Q: The target is the Kribbella flavin reductase family NADH-FMN oxidoreductase RutF: MTSEPSGTIAPGDFRLALGRFGSGITIMSTLQAGVAHAMTANAFTSVSLDPPLVLVCVDKGVRMHDAVLDCGYWAASVLAASQQPIAERFARSGRDLYSQFDGIPTTAGPKTGCLLVTGALSWLECRTWATYEGGDHTIVVGEILSLGTNEAADPVALMYYAGQYRELPGE

The starting minibinder is: GLTAELKISKSDLEAAPDDFVLAGRATDKDTGKKVLVYVQVDKEDPNKVTPEKVSYFDPESGKMVKAKDVDVRITVID

Folding the sequences together gives this model.
């Protein structure tokens, strides 16, 4: 009989197993006292059609966590494959809030003022609907206030699979 | 007034919608303080940045406000 509890999951095993579930990549953004915060997020999914809900799981240890809870409004931009450098930038910790958007065109969301990444495949703006404890993360459920899609033909999606950025052609 | 140097690649500028903004760091020339600014860029003349195209958060009013005096340069990178 081992000394470890049954069901203990090593972090590496967790990442390996979950990496087989491919995901898109978003940039989540919010405002805190007029200062933009953003992070790369792939723990994103639809929740409901009526009301229209989505969620993002936000690490309690990142600056976005307190900023989004304080603001109560946020946005998500679903990235194209050509936007992998943007995903890489906002995945790094310790970014300078004043330079993190250097060279990245954005628009201000009409409902929230939160920044939308230009050229994204789709975007949405949310009001926080509810939050739930998720261990070392907070589950942030948002009610969609507005959304849109990029009408360019067959955009290629940015994916995350097996710990790597990948492409998924439109069609 | 506010001074800033911002940059954007040629390809990103060409792909951007007409109402896009660049967010970046500006410096108040009189105080030396850093200010986060949002610059609405004219795709046909990106180097022409006037004060009404530059916004920042004013903590005293609690609102986004337009700048009054700016020296903002946008560099288009190949």
């Amino acid at each position: 009989m081992t000394s470890e509890p049954s069901g203990t999951i090593a972090p590496g095993d967790f990442r390996l197993a979950l990496g087989r579930f491919g995901s898109g990549i978003t940039i989540m953004s919010t405002l805190q006292a007029g200062v933009a915060h953003a992070m790369t997020a792939n723990a994103f999914t639809s929740v409901s059609l009526d009301p229209p809900l989505v969620l993002v799981c936000v690490d309690k240890g990142v600056r976005m966590h307190d900023a989004v809870l304080d603001c109560g409004y946020w946005a998500a931009s679903v990235l194209a494959a050509s936007q992998q450098p943007i995903a890489e930038r906002f995945a790094r910790s310790g970014r300078d809030l004043y330079s993190q958007f250097d060279g990245i065109p954005t628009t201000a969301g009409p409902k929230t003022g939160c920044l939308l990444v230009t050229g994204a495949l789709s975007w949405l703006e949310c009001r926080t609907w509810a939050t739930y404890e998720g261990g070392d993360h907070t589950i942030v459920v948002g009610e969609i206030l507005s959304l849109g899609t990029n009408e360019a033909a067959d955009p290629v999606a940015l994916m995350y699979y097996a710990g790597q950025y990948r492409e998924l052609p439109g069609e | 007034g506010l001074t800033a140097e911002l940059k954007i690649s040629k390809s990103d500028l060409e792909a951007a919608p007409d109402d896009f903004v660049l967010a970046g760091r500006a410096t108040d020339k009189d105080t030396g303080k850093k200010v986060l600014v949002y610059v609405q860029v004219d795709k046909e003349d990106p180097n022409k940045v006037t004060p009404e195209k530059v916004s920042y958060f004013d903590p005293e009013s609690g609102k986004m406000v337009k700048a009054k005096d700016v020296d903002v340069r946008i560099t288009v990178i190949d």

A: Every structure and effect on binding described here is computed, not measured.

Q: What's the binding outcome of P17N+A23M+G24Y, in a loop and strand 2 of the binder?

A: A predicted reduction, so the starting design remains the parent. Neither it nor this candidate can be placed reliably on the target, which leaves no contacts to explain the difference.

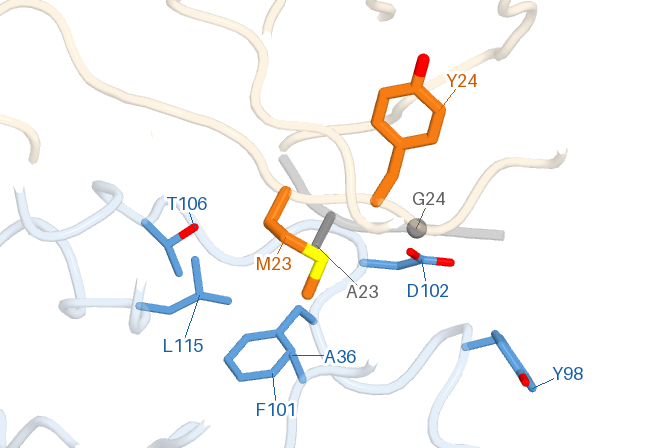
A23M and G24Y near target Y98, F101 and D102, with old side chains gray, new ones orange and target residues blue. Throughout, dashed lines are the polar contacts of just the one model drawn; the text goes by what most predictions agree on, which may be fewer bonds.

Q: What's the binding verdict on D12F, in helix 1?

A: Unfavorable: weaker predicted binding, and the parent stays. An acidic side chain becomes a large aromatic one, but with no trustworthy pose before or after, the cause is unclear.

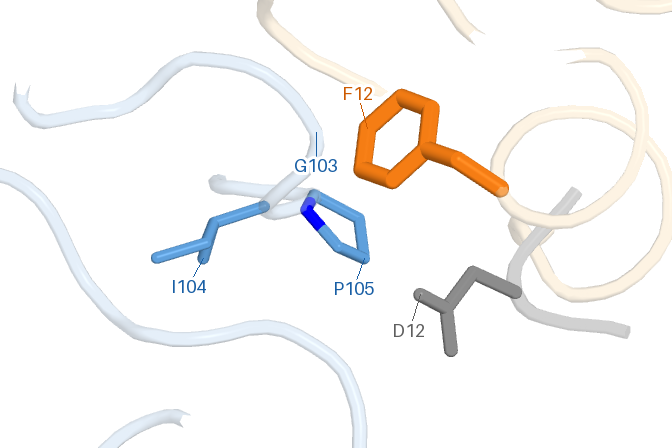
D12F with target G103, I104 and P105.

Q: What's the effect of D19E+A23M+L36I on binding?

A: Positive, as predicted, and this becomes the parent. A defined pose emerges. On binder strand 2, M23 rests against target A36 and F101, while E19 grazes target T107. On strand 3, I36 meets target V35 and Y98. The hydrophobic contacts plausibly help, though no single replacement can take the credit.

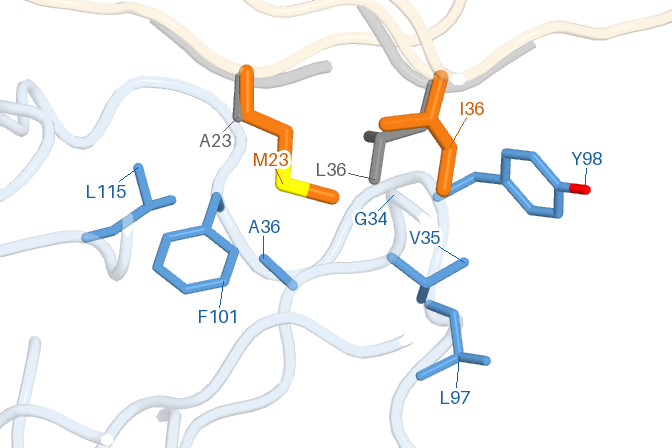
L36I and A23M with target V35, A36, Y98 and F101.

Q: Verdict on I8Q+F57W?

A: Strongly detrimental in the prediction, so neither is kept. In the parent, I8 on strand 1 lies against target P105, and F57 on strand 4 covers target A33 and G34. The candidate has no reliable pose. Added polarity beside the proline, the larger ring, or both could be responsible.

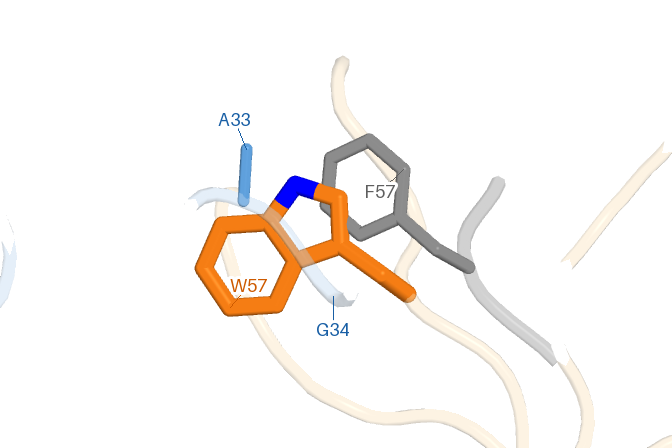
F57W with target A33 and G34.

Q: What does I36Q do to the strength of the complex?

A: It is predicted to weaken it greatly, so I36 stays. With glutamine, the binder no longer docks convincingly. A polar amide is probably a poor substitute for isoleucine against the nonpolar surfaces of target V35 and Y98.

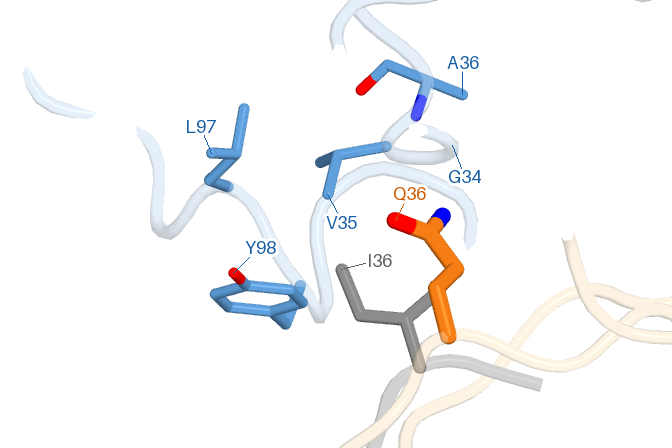
I36Q with target V35, L97 and Y98.

Q: What's the binding outcome of K34P, on strand 3?

A: A predicted improvement, and it is carried forward. The lysine has no lasting contact with the target, whereas the proline sits against target Y98. Proline rings often pair well with aromatic rings, and a stiffer backbone may also help.

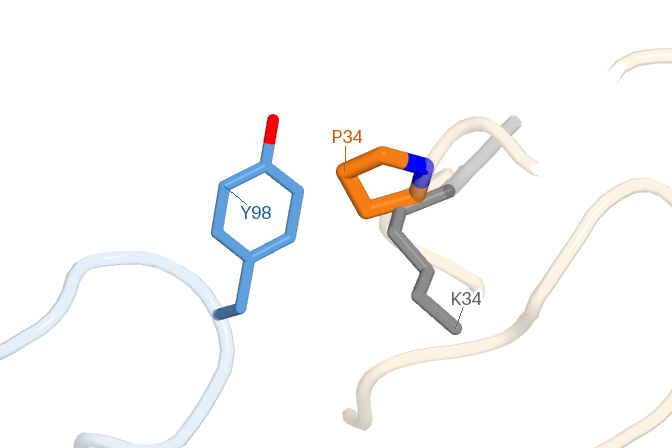
K34P with target Y98.

Q: What's the binding verdict on P17Y+F20T+M23F?

A: Unfavorable: much weaker predicted binding, leaving the parent unchanged. There, binder P17, F20 and M23 contact target T118, P105 and F101, respectively. The candidate's placement is uncertain. Losing the ring at strand 2 position 20 or adding one at 17 or 23 could spoil the fit, but these effects can't be separated.

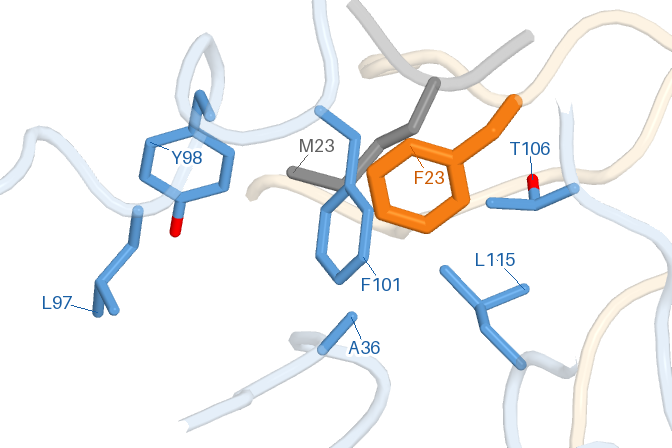
M23F with target A36, F101 and L115.

Q: How does M23A+V35L affect binding?

A: Positively, by prediction, making this the new parent. Where M23 presses on target F101, alanine only brushes target F101, D102 and L115. Binder position 35, on strand 3, grazes target Y98 either way. The gains lie elsewhere: binder L22 now meets target G103, and binder R25 forms a hydrogen bond with target Y98, backbone to backbone. A smaller residue at 23 may let strand 2 settle closer, although V35L could contribute too.

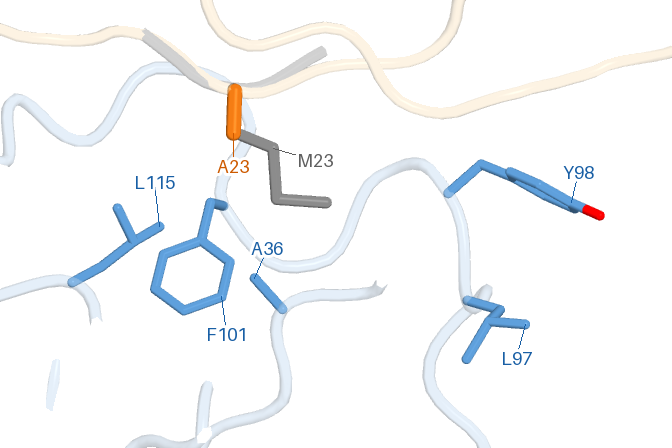
M23A with target Y98, F101 and L115.

Q: Verdict on E19T+L22I+G24R, all on strand 2?

A: Predicted to be very detrimental, so the parent stands. Its E19 lightly touches target T107, its L22 rests on target G103, and its G24 skims target Y98 and D102. The candidate lacks a dependable pose. Arginine may not fit where glycine lies so near the target, but the other replacements are also suspects.

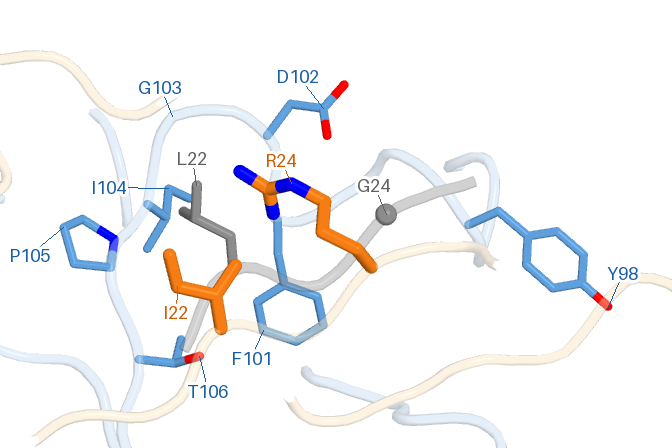
G24R and L22I with target Y98, D102 and G103.

Q: What does Y38E, on strand 3, do to the strength of the complex?

A: It sharply weakens the modelled complex, and Y38 is retained. The tyrosine lies against target G34 and A36 and hydrogen-bonds to their backbone. With glutamate, no clear pose remains, probably because a carboxylate offers neither the ring's broad surface nor a hydrogen-bond donor.

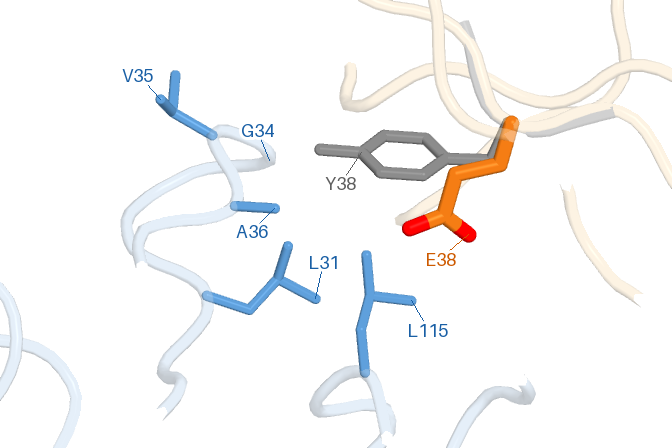
Y38E laid onto the parent's pose, with target G34, V35 and A36.

Q: What's the binding outcome of F57L?

A: A large predicted reduction, so F57 stays. Phenylalanine covers target A33 and G34, while leucine hardly reaches A33. Binder I36 also loses target V35. New contacts from binder A23 to target F101 and binder M64 to target G34 apparently don't compensate. A flat ring seems better suited to this loop of small residues.

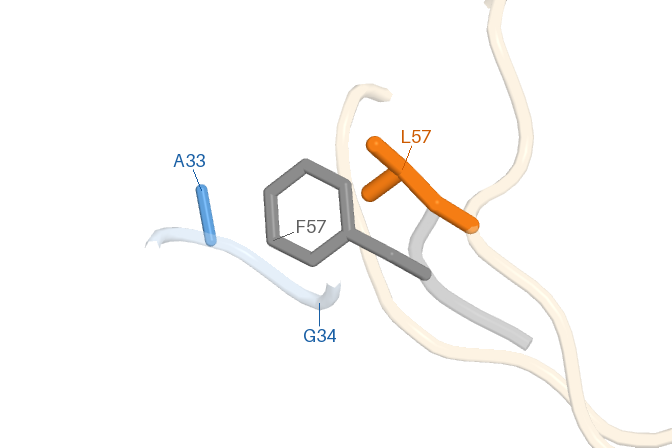
F57L with target A33 and G34.

Q: What's the binding verdict on L22V?

A: Unfavorable: far weaker computed binding, and it is dropped. Leucine rests on target G103, but valine merely grazes target I104. Although binder Y38 picks up target L115, the shorter, beta-branched valine seems unable to supply leucine's reach.

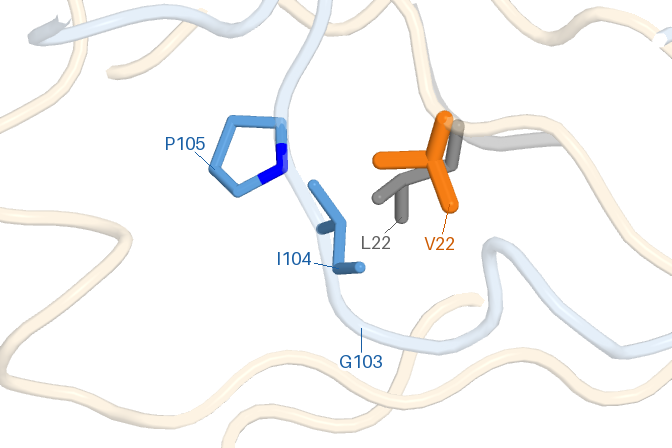
L22V with target G103, I104 and P105.

Q: What's the effect of I36V+Y38F+M64S on binding, briefly?

A: Strongly negative in the prediction, with no credible pose, so the parent holds. Valine shortens the side chain facing target V35 and Y98. Phenylalanine removes the hydroxyl that can bond to the backbone of target G34 and A36. Serine replaces a strand 5 methionine that only brushes target G34. The first two look costlier, but neither is isolated here.

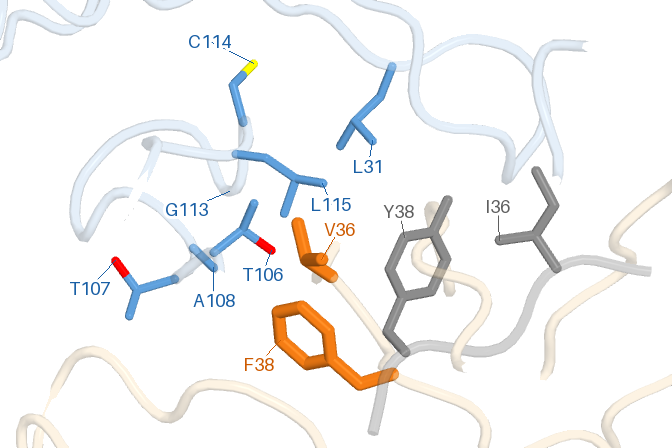
Y38F and I36V with target L31, T106 and L115.

Q: Verdict on L22I+L35I+F57L?

A: Highly detrimental, as modelled, and none is kept. In the parent, L22 meets target G103, L35 skims target Y98, and F57 covers target A33 and G34. The candidate can't be positioned with confidence. F57L is damaging alone and could account for this, so the effect of the isoleucines remains unknown.

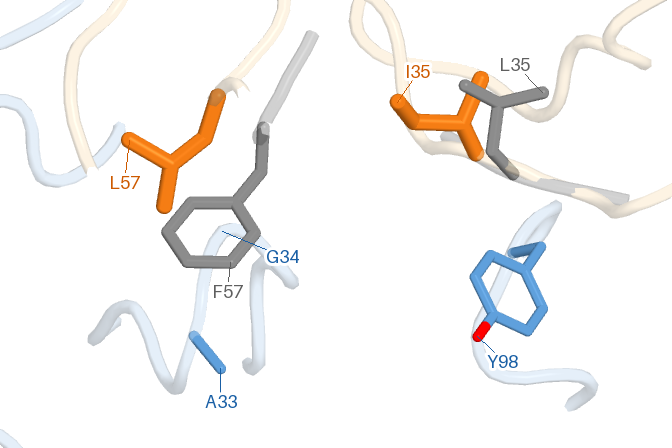
F57L and L35I with target A33, G34 and Y98.

Q: What does Y38T do to the strength of the complex?

A: It is expected to weaken it severely, so tyrosine stays. The pose becomes uncertain. Threonine has a hydroxyl too, but is probably too short to reproduce tyrosine's hydrogen bonds and packing at target G34 and A36.

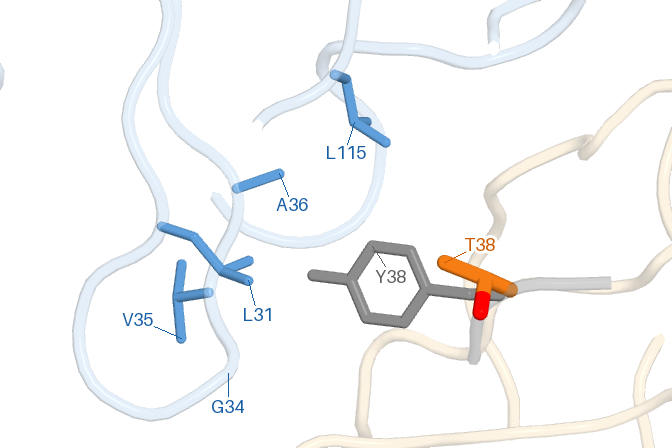
Y38T laid onto the parent's pose, with target G34, V35 and A36.

Q: What's the binding outcome of P17I+F20A+A23G?

A: A steep predicted reduction, and the parent is unchanged. Its P17 contacts target T118, its F20 contacts target P105, and its A23 lightly touches target F101, D102 and L115. The candidate has no settled pose. Stripping nonpolar surface from strand 2 is a plausible cause, though losing the loop proline may also matter.

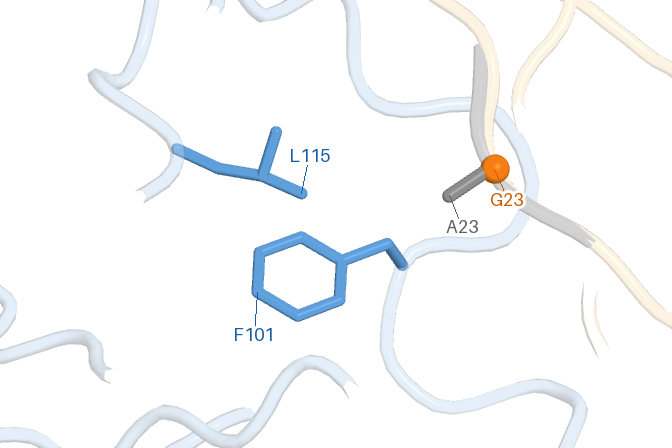
A23G laid onto the parent's pose, with target F101 and L115.

Q: What's the binding verdict on P17T+F57W?

A: Indifferent: no real change in predicted binding, so the parent stays. Threonine keeps proline's contact with target T118, tryptophan covers target A33 and G34 as phenylalanine does, and binder A23 sits more closely against target F101. This tolerance points to I8Q as the likelier problem in I8Q+F57W, although that candidate has a different parent.

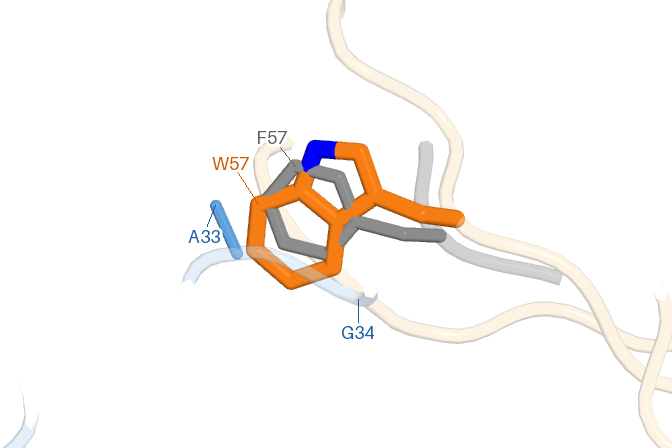
F57W with target A33 and G34.

Q: Which design is best overall?

A: The parent that emerges from M23A+V35L. Its predicted binding is far better than the starting design's, and its interface is confidently modelled. It carries D19E+K34P+V35L+L36I, with position 23 back at alanine.

Its sequence is: GLTAELKISKSDLEAAPDEFVLAGRATDKDTGKPLIVYVQVDKEDPNKVTPEKVSYFDPESGKMVKAKDVDVRITVID

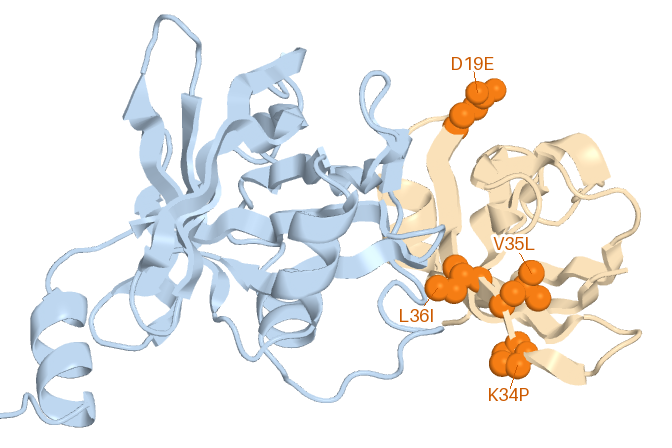
The whole final complex, with the target pale blue, the binder pale orange and side chains that differ from the start as orange spheres.

Q: What does this target want from a binder?

A: The predictions favor close nonpolar packing, supported by hydrogen bonds to the target's backbone. Along target A33 to A36, they favor tyrosine at binder position 38 and an aromatic ring at 57, either phenylalanine or apparently tryptophan. Binder I36 spans target V35 and Y98, and proline at binder position 34 adds a contact with Y98.

On strand 2, binder V21 and R25 make backbone hydrogen bonds with target T106 and Y98, respectively, and R25 also forms a salt bridge with target D96. Leucine at binder position 22 reaches target G103. At 23, methionine is accommodated, but alanine, together with L35, fares better. Binder I8, D12, A16 and F20 gather around target P105, while binder position 17 can meet target T118 with proline or threonine.

The predictions most clearly disfavor glutamine at binder position 36, glutamate or threonine at 38, leucine at 57 and valine at 22. Bulky residues at 24, smaller ones at 20 and glutamine at 8 also look risky, though that evidence comes only from combined replacements.